# Editing a nanobody against a pterin-4-alpha-carbinolamine dehydratase

A tryptophan, set between a glycine and an aspartate, stood out in an acidic stretch of the target, a putative pterin-4-alpha-carbinolamine dehydratase from Bacteroidota. A nanobody against this protein was edited stepwise, each candidate being built from and compared with the best design so far, called the current lead. All structures and binding effects came from computed models of the interface rather than from measurement.

Target sequence: MKKLSEQEIESQLAKLDGWDYANGAIETSFEFKDFKETFSVMTRIAFECEAQGHHPDWSNVYNSLHIRLNTHDVGGLTEKDFKLAHSIEAIIESE

Starting nanobody: EVQLVESGGGLVQPGGSLRLSCAASGRVLYINIMAWYRQAPGKGRELVAGINRDGSTIYADSVKGRFTISRDNAKNTLYLQMNSLRPEDTAVYYCAAVRSLSVDLYNIDLDTFRYWGQGTLVTVSS

Modelled complex:
Amino acid sequence: MKKLSEQEIESQLAKLDGWDYANGAIETSFEFKDFKETFSVMTRIAFECEAQGHHPDWSNVYNSLHIRLNTHDVGGLTEKDFKLAHSIEAIIESE
Amino acid sequence: EVQLVESGGGLVQPGGSLRLSCAASGRVLYINIMAWYRQAPGKGRELVAGINRDGSTIYADSVKGRFTISRDNAKNTLYLQMNSLRPEDTAVYYCAAVRSLSVDLYNIDLDTFRYWGQGTLVTVSS
Repeated sequence: MKKLSEQEIESQLAKLDGWDYANGAIETSFEFKDFKETFSVMTRIAFECEAQGHHPDWSNVYNSLHIRLNTHDVGGLTEKDFKLAHSIEAIIESE
Repeated sequence: EVQLVESGGGLVQPGGSLRLSCAASGRVLYINIMAWYRQAPGKGRELVAGINRDGSTIYADSVKGRFTISRDNAKNTLYLQMNSLRPEDTAVYYCAAVRSLSVDLYNIDLDTFRYWGQGTLVTVSS
């Protein structure tokens, strides 16, 4: 599992709309219609996190979901972070 | 991914009013900044107004006091109330949006925005 360089991160971010990079992590926010929809999407995301063996630092208040990804073992970003980010976007897109 | 759909354009007499709307279609997304741009025939696309989620706004000098930008964060819908319209306001009006949290409202340009609508024509003429 390889810590990405700044150039590799920039290349990966070019393919990942709406995510910000700072302090060794990438993050974004989503807003849903209500809490039921938010919780449903979080449940789908949680099952995908288990399947990939990679988990976000995330928070939810009512219909708002904030997601922050990094790879704690390397103190930065790896391809796992970007793979999970793309999976999260795909889950939300399928709604 | 995100689609922006403008509405409310049309033909109006000088001194009249028009309200434009822009809806983000079908997506449950956080949108940081939304803006209106316009393009008159033969000219470049120029900023009309911008607004962030906390309600802070910017306006082009040419529309201050006549136009009011607003947004409904729950519906991801942007509005532009245009009063005291003039023939020089004639243009195609475009809705623009960016998700990125790091974008500063006071430092935006055309390259800032990832999402654009198809535009709605406003004609101010007798």

Numbering runs sequentially along each chain, and every edit belongs to the binder.

## Candidate 1: Y30Q and R99H

Combining Y30Q in CDR1 with R99H in CDR3 was predicted to impair binding. One edit removed an aromatic ring and the other a long, positive side chain. Neither this candidate nor the starting design could be placed reliably on the target, so no contact explained the result.

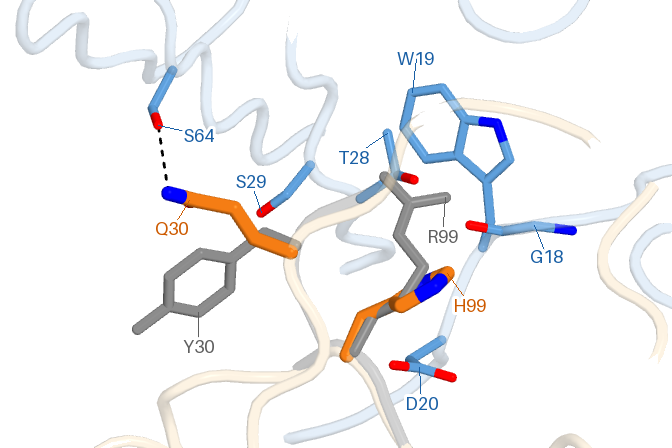
Y30Q and R99H near target G18, W19, D20 and S29, with the old binder laid onto the new pose, old side chains gray, new ones orange and target residues blue. The close-ups each come from a single predicted structure, whose polar contacts are dashed; the description keeps to bonds found in a majority of the models.

## Candidate 2: R99G

R99G underperformed in silico. Glycine removed a charge and allowed the CDR3 backbone more freedom, but without a dependable model of the complex, the cause remained open.

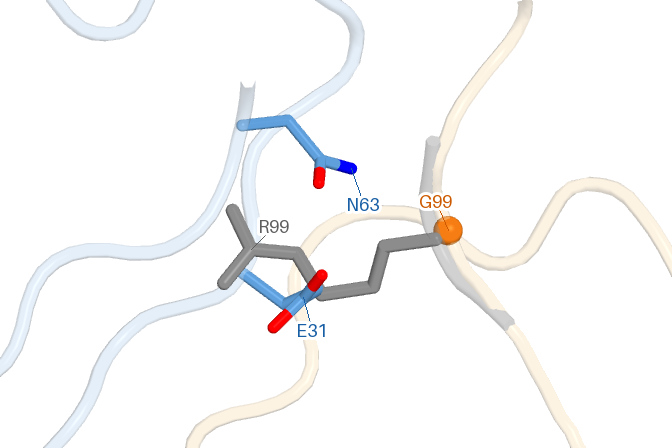
R99G near target E31 and N63, with the old binder laid onto the new pose.

## Candidate 3: R53S

With R53S in CDR2, predicted affinity decreased. Losing a positive charge may have been unfavorable against an acidic target, although the binder's placement was too uncertain to identify a partner.

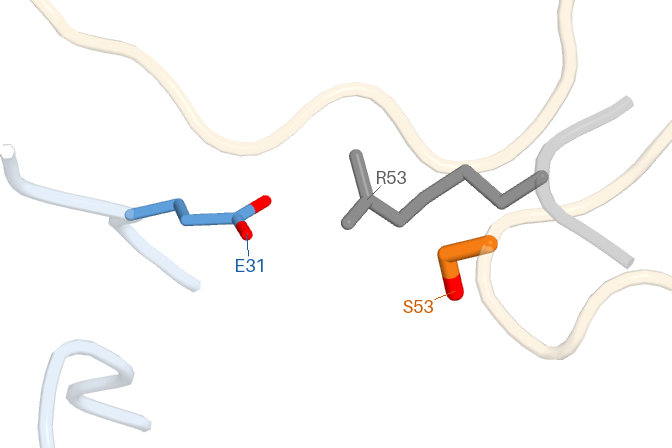
R53S beside target E31.

## Candidate 4: R99N

R99N sent computed binding down. Asparagine offered hydrogen bonding without arginine's reach or charge, and again no trustworthy binding mode emerged.

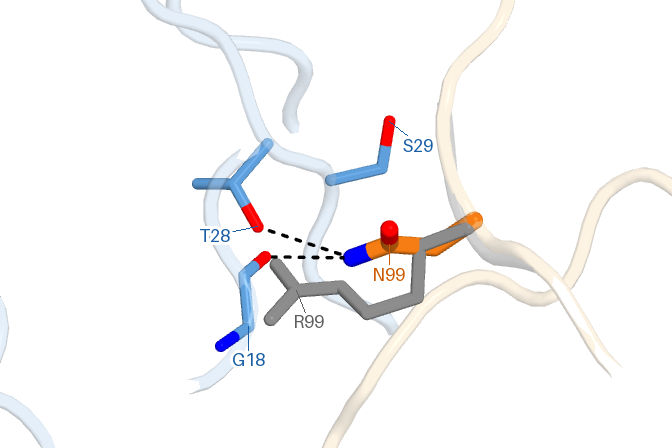
R99N near target G18, T28 and S29, with the old binder overlaid on the new pose.

## Candidate 5: S100D and L101E

The CDR3 pair S100D and L101E was predicted to be harmful. Added carboxylates could have been repelled by the acidic target, but the geometry was unresolved and the edits were not tested separately.

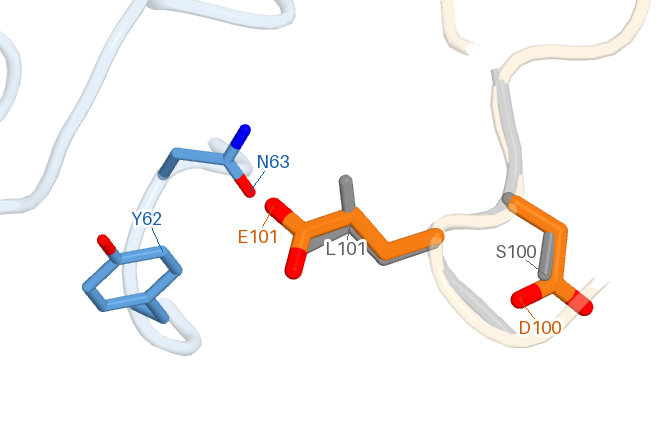
S100D and L101E near target Y62 and N63, with the old binder overlaid on the new pose.

## Candidate 6: V28D

V28D in CDR1 lowered predicted affinity. It exchanged a small hydrophobic side chain for an acid, with no reliable contacts to interpret. The starting design remained the current lead.

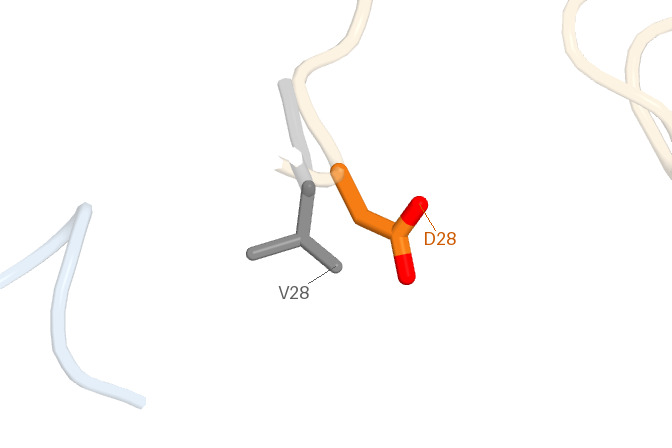
V28D, with the old binder laid onto the new pose and no target residue near enough to draw.

## Candidate 7: S102N and Y115R

Together, S102N and Y115R left computed binding about the same. These CDR3 edits added a positive charge without settling how the binder sat on the target, and neither was kept.

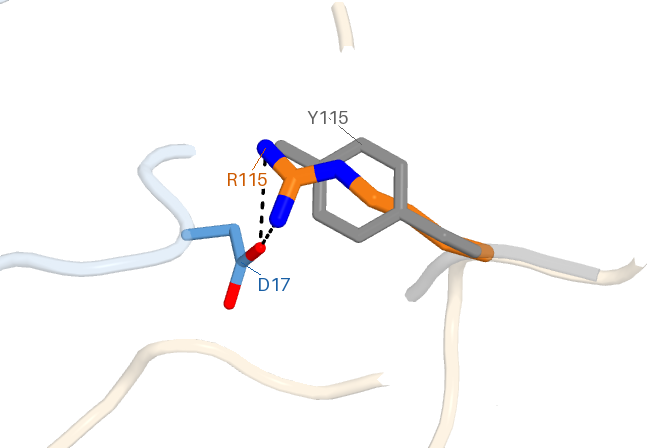
Y115R near target D17, with the old binder superimposed on the new pose.

## Candidate 8: S100Q

S100Q in CDR3 was predicted to improve binding. For the first time the complex was modelled with confidence, with binder Q100 resting against target G18. Glycine leaves its backbone accessible, and the longer glutamine may have reached a surface that serine could not. This candidate became the current lead.

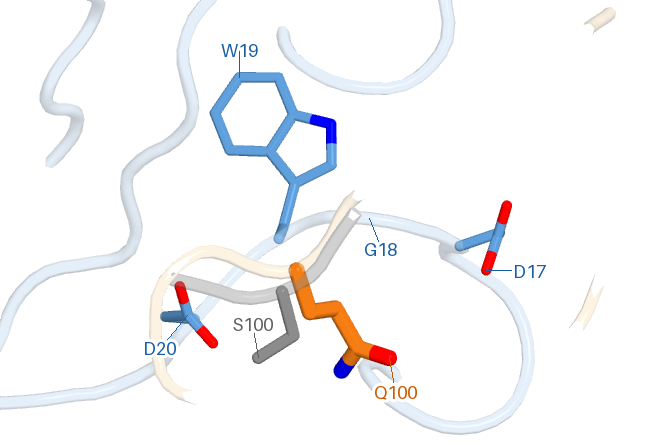
S100Q with target D17, G18, W19 and D20.

## Candidate 9: R53K

R53K was predicted to be harmless, though it offered no gain. Arginine and lysine each formed a salt bridge from CDR2 to target E31, suggesting that charge mattered more here than the shape of the charged group. The current lead retained R53.

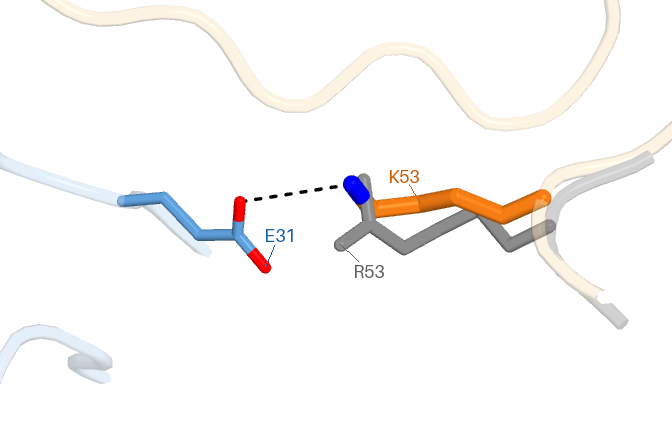
R53K beside target E31.

## Candidate 10: V28G and L101P

With V28G and L101P, predicted affinity increased greatly. In CDR1, binder V28 had leaned on target I92, whereas G28 made a backbone-to-backbone hydrogen bond with target E31. Removing the side chain plausibly let the loop lie closer to that strand.

In CDR3, binder L101 had hydrogen-bonded through its backbone to target D20 and packed against T28 and S29. Proline only grazed these residues and G18, while binder Q100 gained contact with target W19. The proline ring may have stiffened the loop in a useful shape, but neither edit could be credited alone. Both entered the current lead.

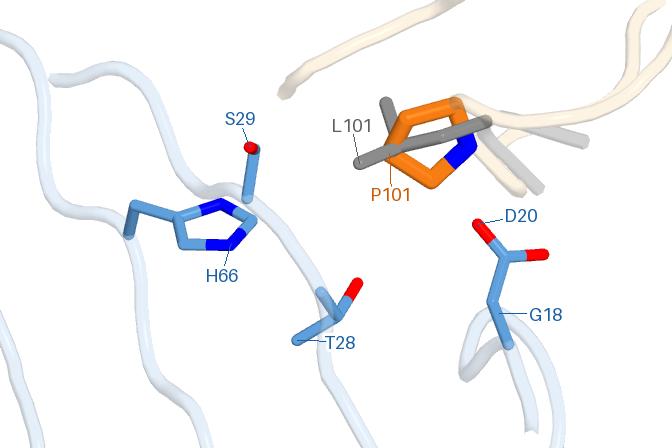
L101P with target G18, D20, T28, S29 and H66.

## Candidate 11: G28D and L29V

Computed binding went down sharply with G28D and L29V. Binder G28 and L29 had both bonded to the backbone of target E31, but the edited nanobody had no dependable placement. Losing glycine's flexibility, adding an acid near a glutamate or introducing a beta-branched neighbor could each have disturbed that pairing.

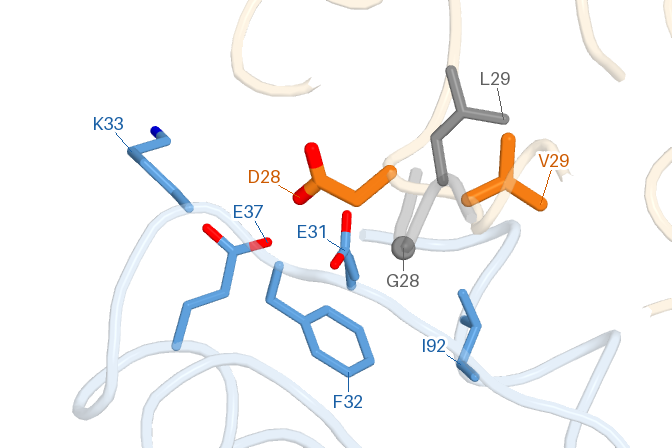
G28D and L29V with target E31, F32, K33, E37 and I92.

## Candidate 12: S102P

S102P underperformed the current lead in silico. Binder S102 had packed against target D20 and hydrogen-bonded to it through both backbone and side chain. Proline, which has neither a backbone NH nor a hydroxyl, kept only the packing.

Nearby, binder P101 gained contact with target D20 as Q100 lost it, and binder R99 lost its hydrogen bond to the target D17 backbone. The missing hydrogen bonds probably outweighed any benefit of rigidity.

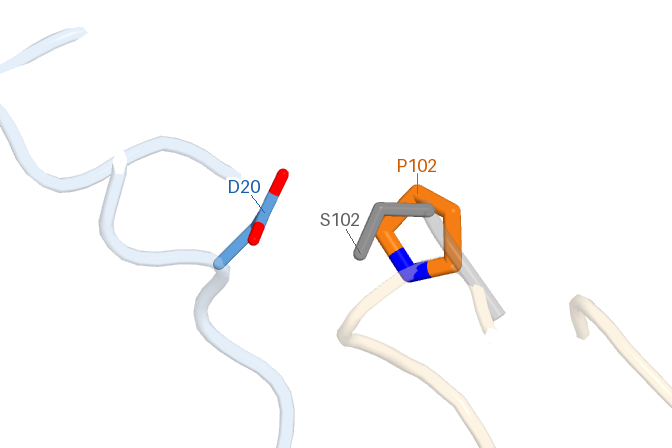
S102P beside target D20.

## Candidate 13: S102M

S102M outperformed the current lead in silico. Methionine gave up serine's side-chain hydrogen bond to target D20 but preserved the backbone bond, and it extended the packing from D20 to A22 and E27. The hydroxyl thus appeared dispensable when the backbone bond survived and a longer side chain covered more of the target's strands. S102M was carried forward.

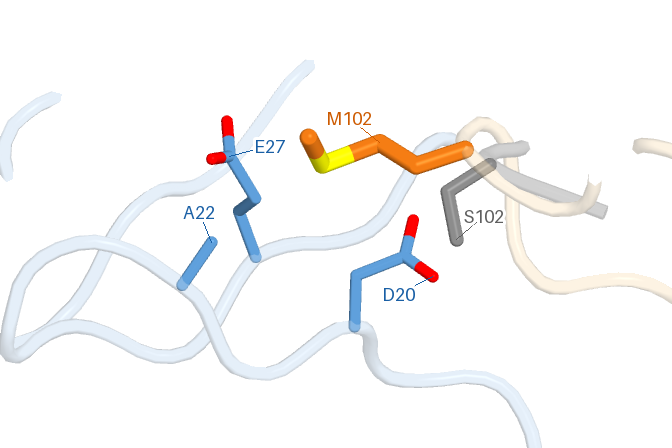
S102M with target D20, A22 and E27.

## Candidate 14: R99Y

R99Y was predicted to impair binding severely. Binder R99 had linked a target loop and helix, hydrogen-bonding to the backbone of D17, lying against G18 and forming a salt bridge with E89. With tyrosine, the complex could no longer be modelled reliably. A rigid, neutral ring presumably could not replace arginine's combination of reach and charge.

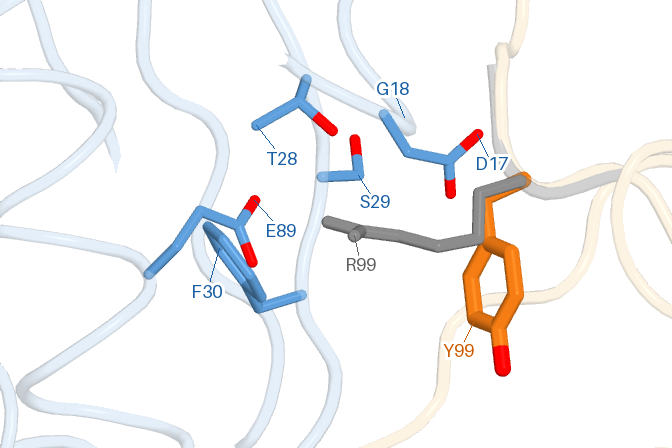
R99Y laid onto the earlier design's pose, near target D17, G18, F30 and E89.

## Candidate 15: Q100F and Y115R

Q100F together with Y115R produced a large decrease in predicted affinity. Binder Q100 had lain along target G18, W19 and D20, whereas phenylalanine contacted D20, E27, T28, S29 and H66. Binder R115 formed a salt bridge with target D17 in place of tyrosine's hydrogen bond and packing.

Elsewhere, binder P101 shifted from target T28 to G18, binder M102 lost its backbone bond to target D20, and binder R27 lost packing against target E93. The bulky ring may have displaced CDR3, although the effects of the two edits could not be separated.

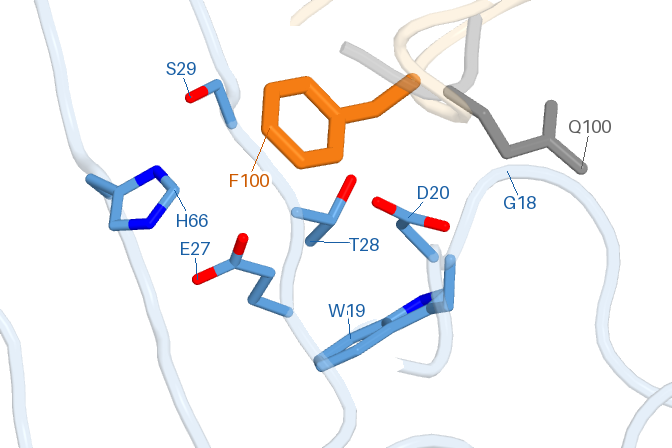
Q100F with target G18, W19, D20, E27, T28, S29 and H66.

## Candidate 16: R99H

R99H, this time alone, was predicted to be very harmful. Where arginine had engaged target D17, G18 and E89, histidine left the binding mode uncertain. It is shorter and mostly uncharged at neutral pH, and a need for a long, positive side chain would also explain the results with glycine, asparagine and tyrosine.

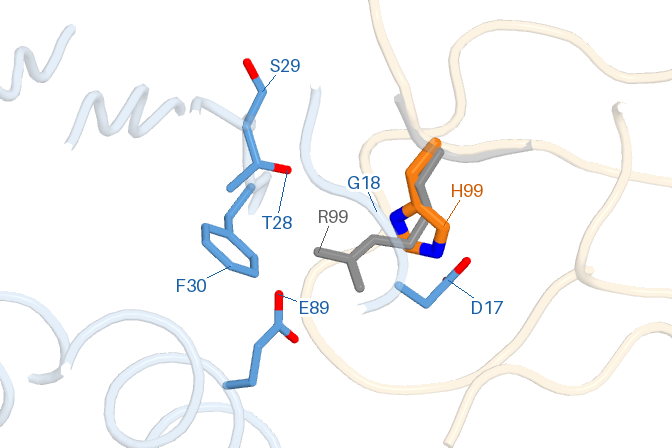
R99H laid onto the earlier design's pose, near target D17, G18, F30 and E89.

## Candidate 17: L29R

With L29R in CDR1, computed binding went down. The backbone pairing with target E31 persisted, and binder R27 even gained a salt bridge to target E37. The contacts did not explain the decline.

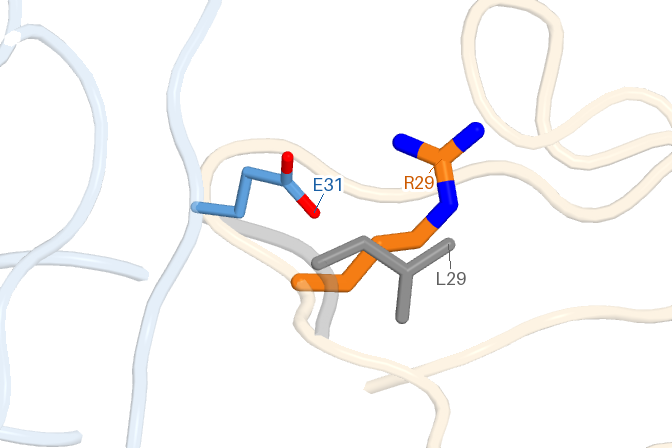
L29R beside target E31.

## Candidate 18: R114E

R114E in CDR3 underperformed by a wide margin in silico. Binder R114 had rested against target D17, but glutamate found no lasting partner. Binder Y115 also lost its hydrogen bond and packing with D17, and binder R27 no longer packed against target E93. Repulsion between the new glutamate and the target aspartate was a likely cause.

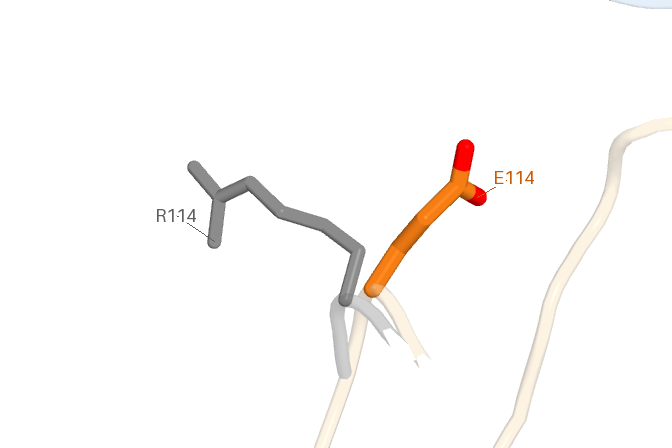
R114E, with the old binder laid onto the new pose and no target residue near enough to draw.

## Candidate 19: G28L

Predicted affinity decreased steeply with G28L. Leucine packed against target F30 and I92, but binder positions 28 and 29 both lost their backbone bonds to target E31. Binder E1 also lost its backbone hydrogen bond to target E93, and binder R27 its packing against I92. The side chain seemed to wedge CDR1 away from the strand, at a cost that new hydrophobic contact did not repay.

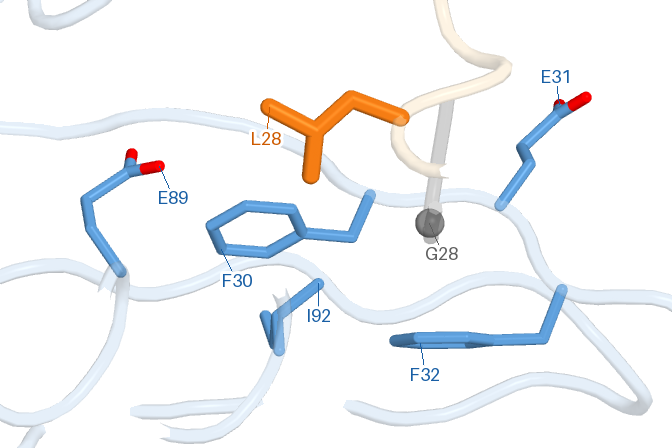
G28L with target F30, E31, F32, E89 and I92.

## The final design: V28G, S100Q, L101P and S102M

Candidate 13 was the best design overall. It far outperformed the starting nanobody in silico, and its interface was modelled with confidence.

Final nanobody: EVQLVESGGGLVQPGGSLRLSCAASGRGLYINIMAWYRQAPGKGRELVAGINRDGSTIYADSVKGRFTISRDNAKNTLYLQMNSLRPEDTAVYYCAAVRQPMVDLYNIDLDTFRYWGQGTLVTVSS

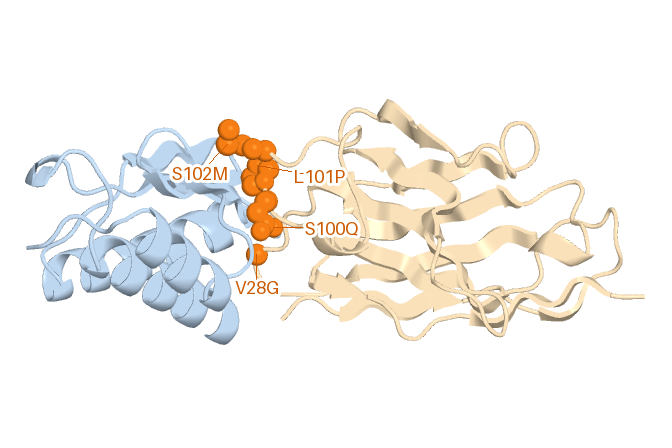
The whole final complex, with the target pale blue, the binder pale orange and side chains that differ from the start shown as orange spheres.

## What the predictions favored

In CDR1, the predictions favored pairing the backbone of binder G28 and L29 with target E31. Glycine suited position 28, apparently by leaving room, and leucine was preferred to arginine at 29. Around this pairing, binder Y30 lay against target S29 and F30, while a positive residue at binder position 53, arginine or lysine, met the E31 side chain. Binder R27 covered target I92, E93 and E95, with framework residue E1 also bonding to E93, though neither was ever edited.

In CDR3, the models favored arginine at 99 to span target D17 and E89, and glutamine at 100 to lie along target G18, W19 and D20. Proline fitted at 101 against target T28, but its own contribution was never isolated. Position 102 did best with methionine, which combined a backbone bond to target D20 with a flexible side chain reaching A22 and E27. Binder R114 and Y115 completed the interface at target D17.

The predictions argued against bulk at binder position 28, replacement of R99, proline at 102 and an acid at 114. More broadly, they favored preserving backbone hydrogen bonds and well-placed positive charges, and adding packing only where those interactions survived.